A phenylalanine on a strand of the target, a bacterial ferredoxin, lies at the center of a site addressed by both chains of an antibody Fv. All structures and binding changes here come from computation rather than experiment.

Target: MQVYKGLNYGGSEWTPKFVASIDPEKCIGCGRCVKVCSQGVLGFGYLDDGEEDRMRASIANKDKCIGCRACGMTCVKKAYSFEPKAV

Starting antibody: VH: EVQLVQSGPEVKKPGASIKVSCRASGYTSTSYIITWVRQAPGQGLEWMGWINSNGGYTNSAQKFQGRVTMTTDTSTSTAYMEVRSLRSDDTAVYYCARQGKKTPEGRGQMYWGQGTLVTVSS VL: DIVMTQSPLSLPVTLGQPASISCRSSRGLRPLYGSTQLNWFQQRPGQSPRRLIHNVSNRASGVPDRFSGSGSRTDFTLKISRVEAEDVGVYYCMQSLFLPFTFGQGTKVEIK

Modelled complex:
């Protein structure tokens, strides 16, 4: 399966890894990922809509994801998974 | 019965600070979000920020960053919101709010405190 | 910041008749993998707000079924199928998807 590839500034290939999921059991709702994402991909939600629980990060607009993984790198609970984009 | 009770009204001079308390009862969970909202006289609602009791993480609107401190004390089920360097345009009713319980009567609810009037005048 | 724009800002209504309040967001509120965090609140005169609707269309417990919410992306609507005297107050939409969370300006509903 071929996957989308980018070039860095020096012309070397790299494989962008796009946000795939956020584990709600690991996420603590800190919001670091929402603040670090420059593309507006992430937002917030409660588990089970209106249930008393922790607020969680959610993937609000996946089509804006550029595959930089900043959200995963800032996540202290390692709640993120990423995947390449098939072409 | 869920209830959020806030501290009483206060009058402050410009430059002072205010710390509003919000005590929740009727909950059993110590992991929760407290949201703070204010309403200037005759105006609409303005979101200020929220605090997650788990870890003390906060998020606030840009205009309040640097002058607002939010804290929680889970042993007393109380949240606090402090506004420093008060100005006359900080005169408002300040509300706390918390998501309803996982019960039929709490589903989808958001419970609000009674509000705390803070008047800032010279 | 996402601007939430309500229309109308003042809504005089006749008892027993329907009422409709529009809320438009300056940015789409369509989460791909989560709920749309679009809420409606009611504030009766002299009272704290209460939530009527969450996630666009889900009534909070105890909210009468004459209240309904609909919409998607940028356009949302709160409807009251038959207005009662107790429905007097100010209604706010709020998005809680993107920081900072933002309210609409409010729609004042009053009996004419």
């Amino acid at each position: 399966m071929q996957v989308y590839k980018g070039l860095n500034y020096g012309g070397s290939e790299w494989t962008p890894k796009f946000v795939a999921s956020i584990d709600p059991e690991k996420c603590i709702g800190c919001g670091r990922c929402v603040k670090v994402c420059s593309q507006g991909v992430l937002g917030f939600g409660y588990l089970d809509d209106g249930e008393e629980d922790r607020m969680r990060a959610s993937i609000a607009n996946k089509d804006k994801c550029i595959g930089c993984r900043a959200c995963g790198m800032t996540c202290v609970k390692k709640a993120y998974s990423f995947e390449p984009k098939a072409v | 019965e869920v209830q959020l009770v806030q501290s009483g009204p206060e009058v402050k001079k410009p430059g002072a600070s205010i710390k509003v308390s919000c005590r929740a009862s009727g909950y059993t969970s110590t992991s929760y979000i407290i949201t703070w909202v204010r309403q200037a006289p005759g105006q609409g609602l303005e979101w200020m920020g929220w605090i997650n009791s788990n870890g003390g993480y906060t998020n606030s609107a840009q205009k309040f960053q640097g002058r607002v401190t939010m804290t929680t004390d889970t042993s007393t089920s109380t949240a606090y919101m402090e506004v420093r360097s008060l100005r006359s345009d900080d005169t408002a009713v300040y509300y706390c709010a918390r998501q309803g319980k996982k019960t039929p009567e709490g589903r989808g609810q958001m419970y609000w405190g009674q509000g705390t009037l803070v008047t800032v005048s010279s | 910041d996402i601007v939430m724009t309500q229309s109308p800002l003042s809504l005089p209504v006749t008892l027993g008749q329907p009422a409709s309040i529009s809320c438009r967001s300056s940015r789409g509120l369509r989460p791909l993998y989560g709920s749309t965090q679009l809420n409606w609140f009611q504030q009766r005169p002299g009272q704290s707000p209460r939530r009527l609707i969450h996630n666009v269309s889900n009534r909070a417990s105890g909210v009468p079924d004459r209240f309904s919410g609909s919409g998607s992306r940028t356009d949302f609507t709160l409807k009251i199928s038959r207005v009662e005297a107790e429905d007097v107050g100010v209604y706010y939409c709020m998005q809680s998807l993107f920081l900072p969370f933002t309210f609409g300006q409010g729609t004042k509903v009053e009996i004419k």

HC and LC mark the antibody's heavy and light chains, each numbered sequentially. Every candidate is compared with the parent sequence, the best design so far.

## Candidate 1

Is HC Ser29Asp/LC Leu97Asn a predicted gain in affinity?

Result: No, predicted affinity falls. HC Ser29 grazes target Glu52, while LC Leu97 packs on target Ala60 and shares a backbone hydrogen bond with target Phe44. Aspartate might repel the glutamate, but the variant cannot be placed reliably, and neither substitution is tested alone.

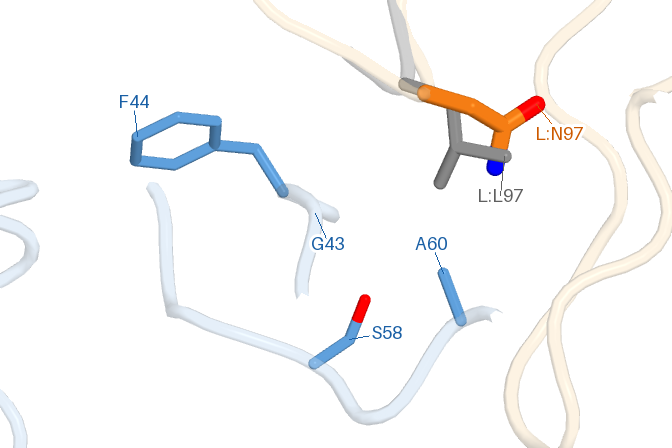
LC Leu97Asn, overlaid on the parent pose near target Phe44 and Ala60, with the old side chain gray, the new orange and the target blue. Dashes in these pictures mark polar contacts in a single prediction; only those that persist from model to model count as bonds in the text.

## Candidate 2

Where does HC Ser31Arg belong: stronger binder, weaker binder, or no change?

Result: Weaker binder, by prediction. This CDR-H1 serine just reaches target Arg54. Placing another positive charge there may cause repulsion, though no dependable pose confirms it.

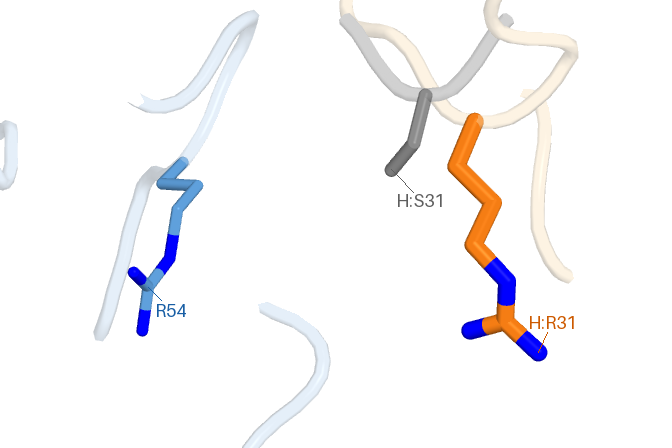
HC Ser31Arg beside target Arg54.

## Candidate 3

Is HC Asn54Ala/LC Tyr33Phe an upgrade?

Result: No, a predicted downgrade. HC Asn54 brushes target Ile28, and LC Tyr33 rests against target Ile59 and Lys62. Both substitutions remove polar groups, but the resulting pose is uncertain and their effects cannot be separated.

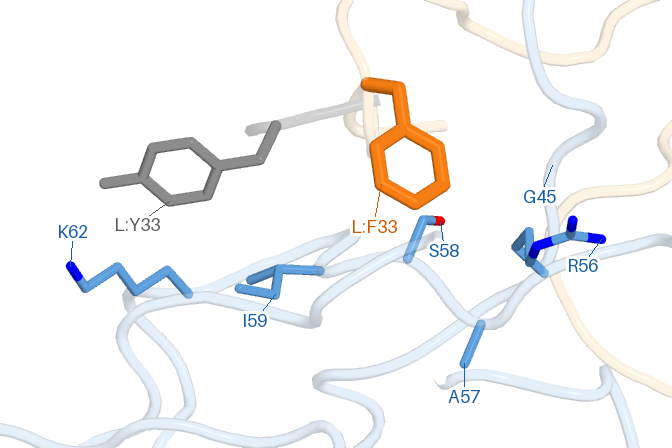
LC Tyr33Phe, overlaid on the parent pose near target Ile59 and Lys62.

## Candidate 4

Does HC Asn52Tyr weaken or strengthen the modelled association?

Result: It is predicted to weaken it. This CDR-H2 asparagine hydrogen-bonds to the backbone of target Ile28. A bulky tyrosine probably cannot reproduce that short polar link, although its placement is unresolved.

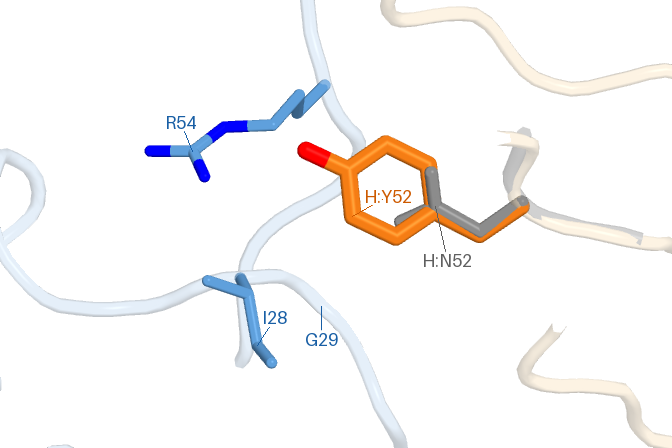
HC Asn52Tyr, overlaid on the parent pose near target Ile28 and Gly29.

## Candidate 5

Would HC Ser29Ile/LC Leu32Tyr bind more weakly than the parent sequence, or more strongly?

Result: More weakly, the prediction says. LC Leu32 pairs its backbone with target Ile59 and packs on target Lys62. Enlarging it, or HC Ser29, could crowd the interface, but no trustworthy pose emerges to tell which.

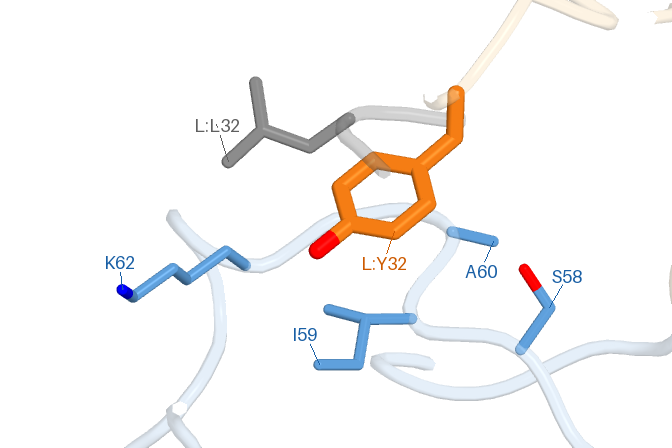
LC Leu32Tyr near target Ile59 and Lys62.

## Candidate 6

Is HC Ser29Tyr a gain-of-affinity substitution?

Result: No, it reduces predicted affinity, and the binding geometry is unclear. Acidic, branched and aromatic replacements beside target Glu52 have all appeared in poorer candidates. Serine's small size may suit this spot, though only tyrosine is tested alone.

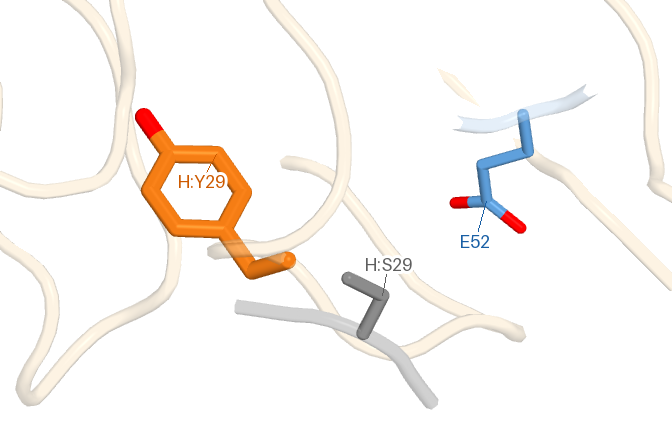
HC Ser29Tyr, overlaid on the parent pose near target Glu52.

## Candidate 7

Is LC Leu97Phe best sorted as stronger, weaker, or unchanged?

Result: A weaker binder in the model. This CDR-L3 residue holds target Phe44 backbone to backbone. A rigid ring might disturb that close approach, but the variant's pose is too uncertain to show it.

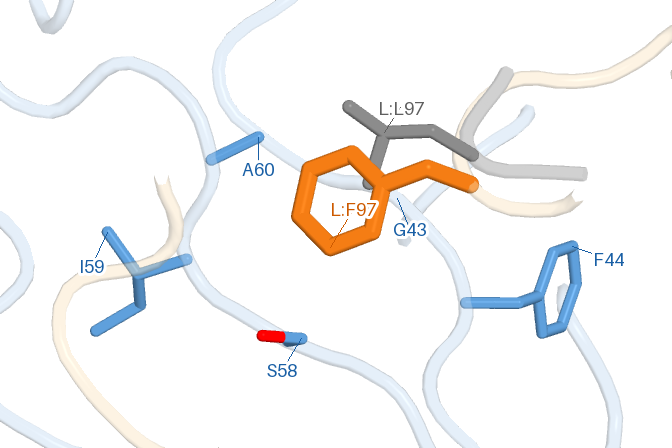
LC Leu97Phe near target Phe44 and Ala60.

## Candidate 8

Is LC Arg30Pro an upgrade?

Result: Yes, a large predicted upgrade, and it enters the parent sequence. Arginine only skims target Ala60, whereas proline packs against it, perhaps also stiffening CDR-L1.

The neighbors rearrange. LC Leu32 gains target Ser58 and Ala60, and HC Asn59 hydrogen-bonds to the backbone of target Cys30. LC Pro31 and Leu97 release target Ala60, and LC Tyr33 leaves target Ile59.

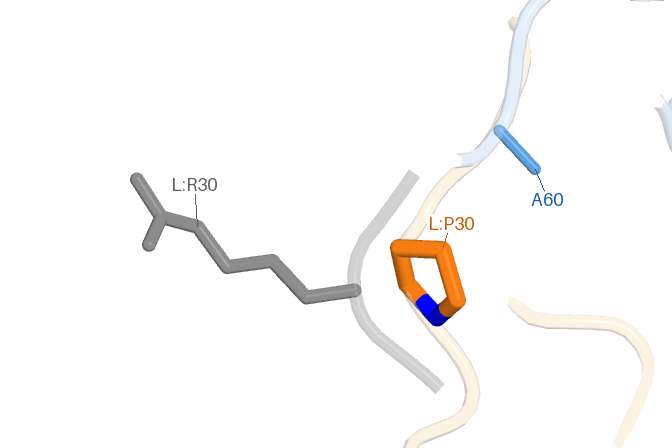
LC Arg30Pro beside target Ala60.

## Candidate 9

Does LC Ser35Gly weaken or strengthen the association?

Result: It strengthens the predicted association and is kept. Serine lightly touches target Tyr46 and Asp49; glycine makes no lasting contact. However, LC Tyr33 and Ser96 now form backbone hydrogen bonds with target Tyr46, suggesting an indirect benefit through loop shape.

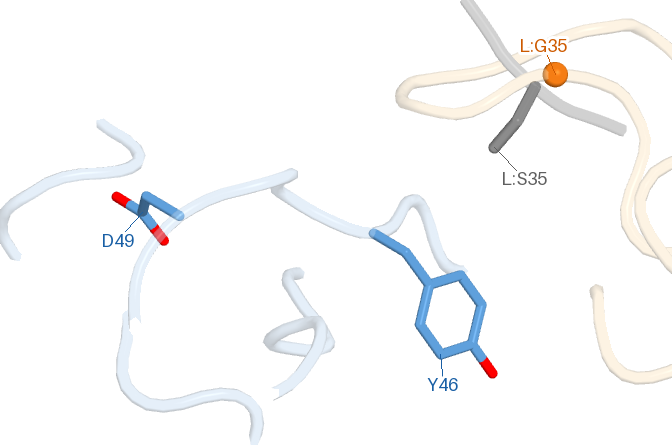
LC Ser35Gly near target Tyr46 and Asp49.

## Candidate 10

Would LC Phe98Gln bind more weakly or more strongly?

Result: Far more weakly, by prediction. The ring covers target Leu42, Gly43 and Ala60. Glutamine instead hydrogen-bonds to the backbones of target Gly40 and Leu42, while LC Leu32 loses target Phe44 and LC Leu99 loses target Val34. The new bonds apparently cannot replace the nonpolar packing.

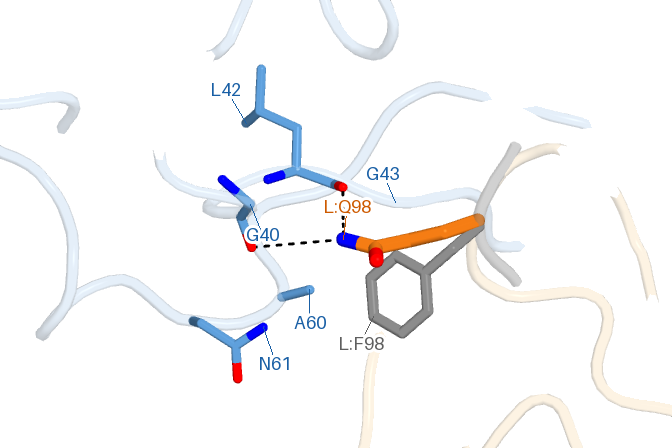
LC Phe98Gln near target Gly40, Leu42, Gly43 and Ala60.

## Candidate 11

Is LC Pro30Leu a predicted gain in affinity?

Result: No, predicted affinity drops sharply, and no reliable pose remains. Leucine is also nonpolar, so proline's value beside target Ala60 probably lies in its compact shape or its restraint of the backbone.

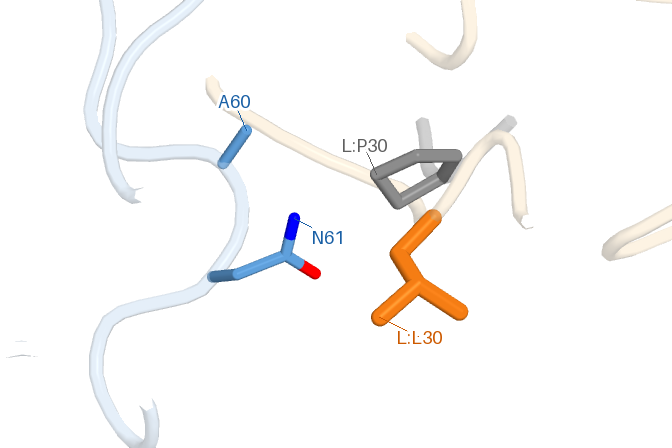
LC Pro30Leu near target Ala60 and Asn61.

## Candidate 12

Which bin fits LC Arg27Tyr: stronger, weaker, or no change?

Result: Essentially no predicted change, so arginine stays. Its hydrogen bond to the backbone of target Gly40 gives way to one between tyrosine and target Asn61, plausibly an even trade.

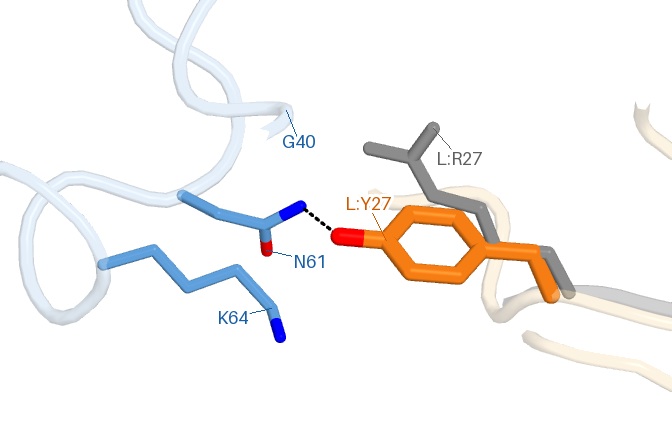
LC Arg27Tyr near target Gly40 and Asn61.

## Candidate 13

Is LC Gly35Asn/LC Leu97Gln an upgrade?

Result: Yes, a predicted upgrade, and both are carried forward. LC Asn35 makes no steady contact, and LC Gln97 preserves the backbone bond to target Phe44. LC Tyr33 gains packing on target Ala57 but loses its backbone bond to target Tyr46. These contacts do not clearly explain the gain, and neither substitution can take sole credit.

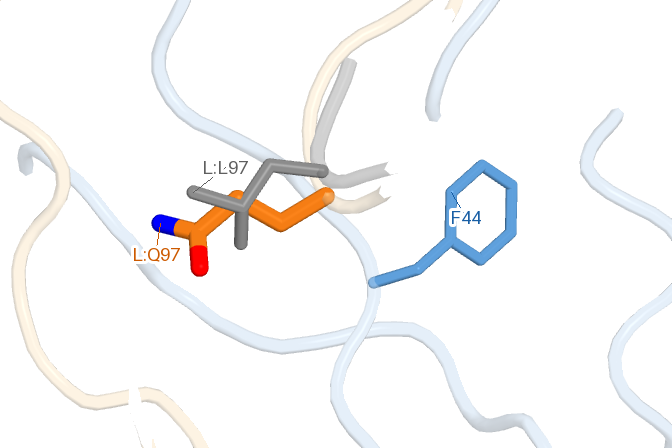
LC Leu97Gln beside target Phe44.

## Candidate 14

Does LC Tyr33Ile weaken or strengthen the association?

Result: Neither, in the model, so tyrosine stays. It lies across target Pro24, Gly45, Leu47 and Arg56 through Ser58, hydrogen-bonding to the Ala57 backbone. Isoleucine covers a smaller patch of target Gly45, Tyr46, Arg56 and Ser58, while LC Phe101 gains target Met55. Nonpolar bulk may be enough here.

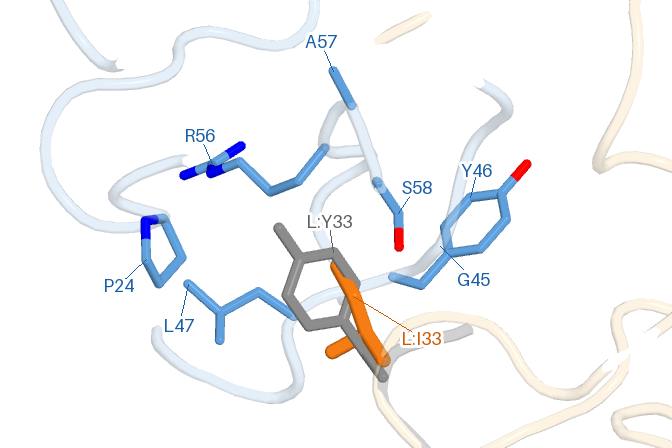
LC Tyr33Ile near target Gly45, Tyr46, Arg56, Ala57 and Ser58.

## Candidate 15

Would LC Phe101Met bind more weakly or more strongly?

Result: Much more weakly, the model predicts. Phenylalanine packs on target Phe44, whereas methionine meets target Tyr46 in a shifted pose. HC Ile33 and Trp50 also reach that tyrosine, and HC Asn52 and Tyr57 lose target Ile28. Flexible methionine may favor a poorer seating of the whole antibody.

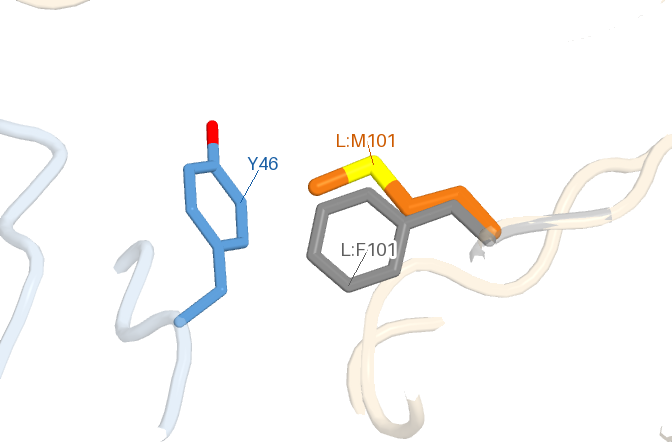
LC Phe101Met near target Tyr46, with the old binder overlaid on the new pose.

## Candidate 16

Is HC Tyr27Glu/LC Phe101Leu a predicted gain in affinity?

Result: No, predicted affinity is about level, and the parent sequence stands. HC position 27 lets go of target Glu52, and LC position 101 of target Phe44. New hydrogen bonds, from HC Ile33 to target Glu52 and HC Gln99 to target Gly50, may compensate. The ring at LC position 101 is therefore dispensable in at least this pairing.

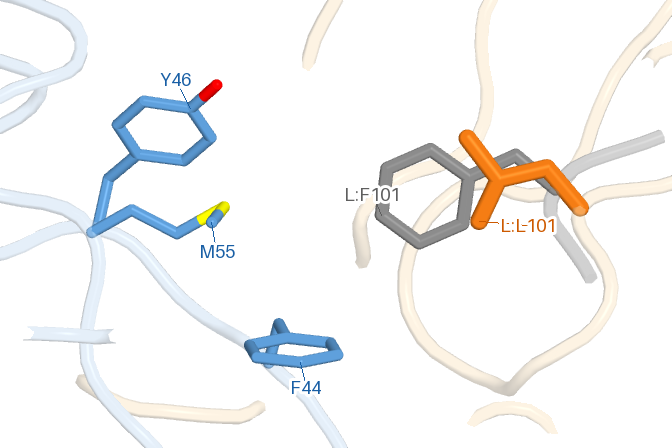
LC Phe101Leu near target Phe44, Tyr46 and Met55.

## Candidate 17

Does LC Leu99Tyr sort as stronger, weaker, or unchanged?

Result: A far weaker binder, by prediction. Leucine nestles against target Val34 and Phe44; tyrosine instead hydrogen-bonds to the Phe44 backbone. The salt bridge from HC Arg98 to target Glu52 and the bond from HC Asn52 to target Ile28 both vanish, suggesting that the extra bulk unsettles the wider interface.

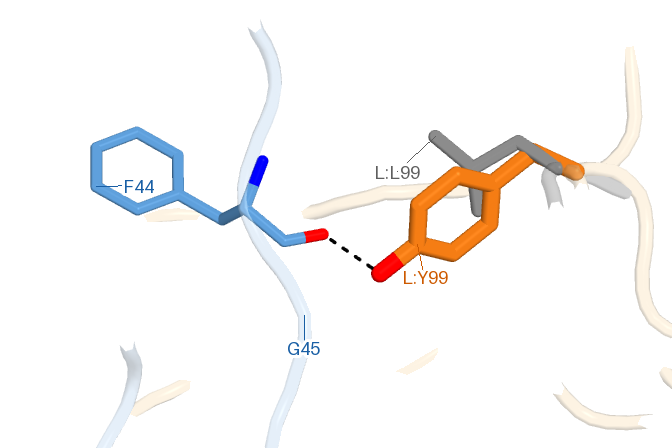
LC Leu99Tyr near target Phe44 and Gly45, with the old binder overlaid on the new pose.

## What this target wants

The best design is candidate 13, which differs from the start by LC Arg30Pro/Ser35Asn/Leu97Gln. It has a confidently modelled interface and is predicted to bind far better.

Final antibody: VH: EVQLVQSGPEVKKPGASIKVSCRASGYTSTSYIITWVRQAPGQGLEWMGWINSNGGYTNSAQKFQGRVTMTTDTSTSTAYMEVRSLRSDDTAVYYCARQGKKTPEGRGQMYWGQGTLVTVSS VL: DIVMTQSPLSLPVTLGQPASISCRSSRGLPPLYGNTQLNWFQQRPGQSPRRLIHNVSNRASGVPDRFSGSGSRTDFTLKISRVEAEDVGVYYCMQSQFLPFTFGQGTKVEIK

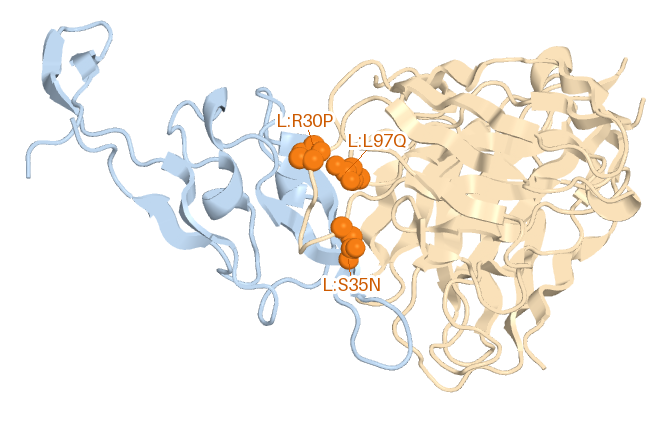
The final complex, with the target pale blue, the antibody pale orange and side chains that differ from the start as orange spheres.

The predictions favor nonpolar packing around target Phe44, supplied by HC Trp50 and LC Leu32, Leu99 and Phe101, with a backbone bond from LC Gln97. They also favor LC Phe98 over target Leu42 and Gly43, and proline at LC position 30.

Polar contacts flank this core. HC Asn52 and Asn59 bond to the backbone of target Ile28 through Cys30, while HC Arg98 and Lys102 pair with the acidic loop holding target Asp48, Glu52 and Asp53. LC positions 27 and 33 tolerate some variation.

The predictions disfavor larger aromatics at HC positions 29 and 52 and LC positions 97 and 99, arginine facing target Arg54, methionine at LC position 101, and trading the core's nonpolar packing for hydrogen bonds.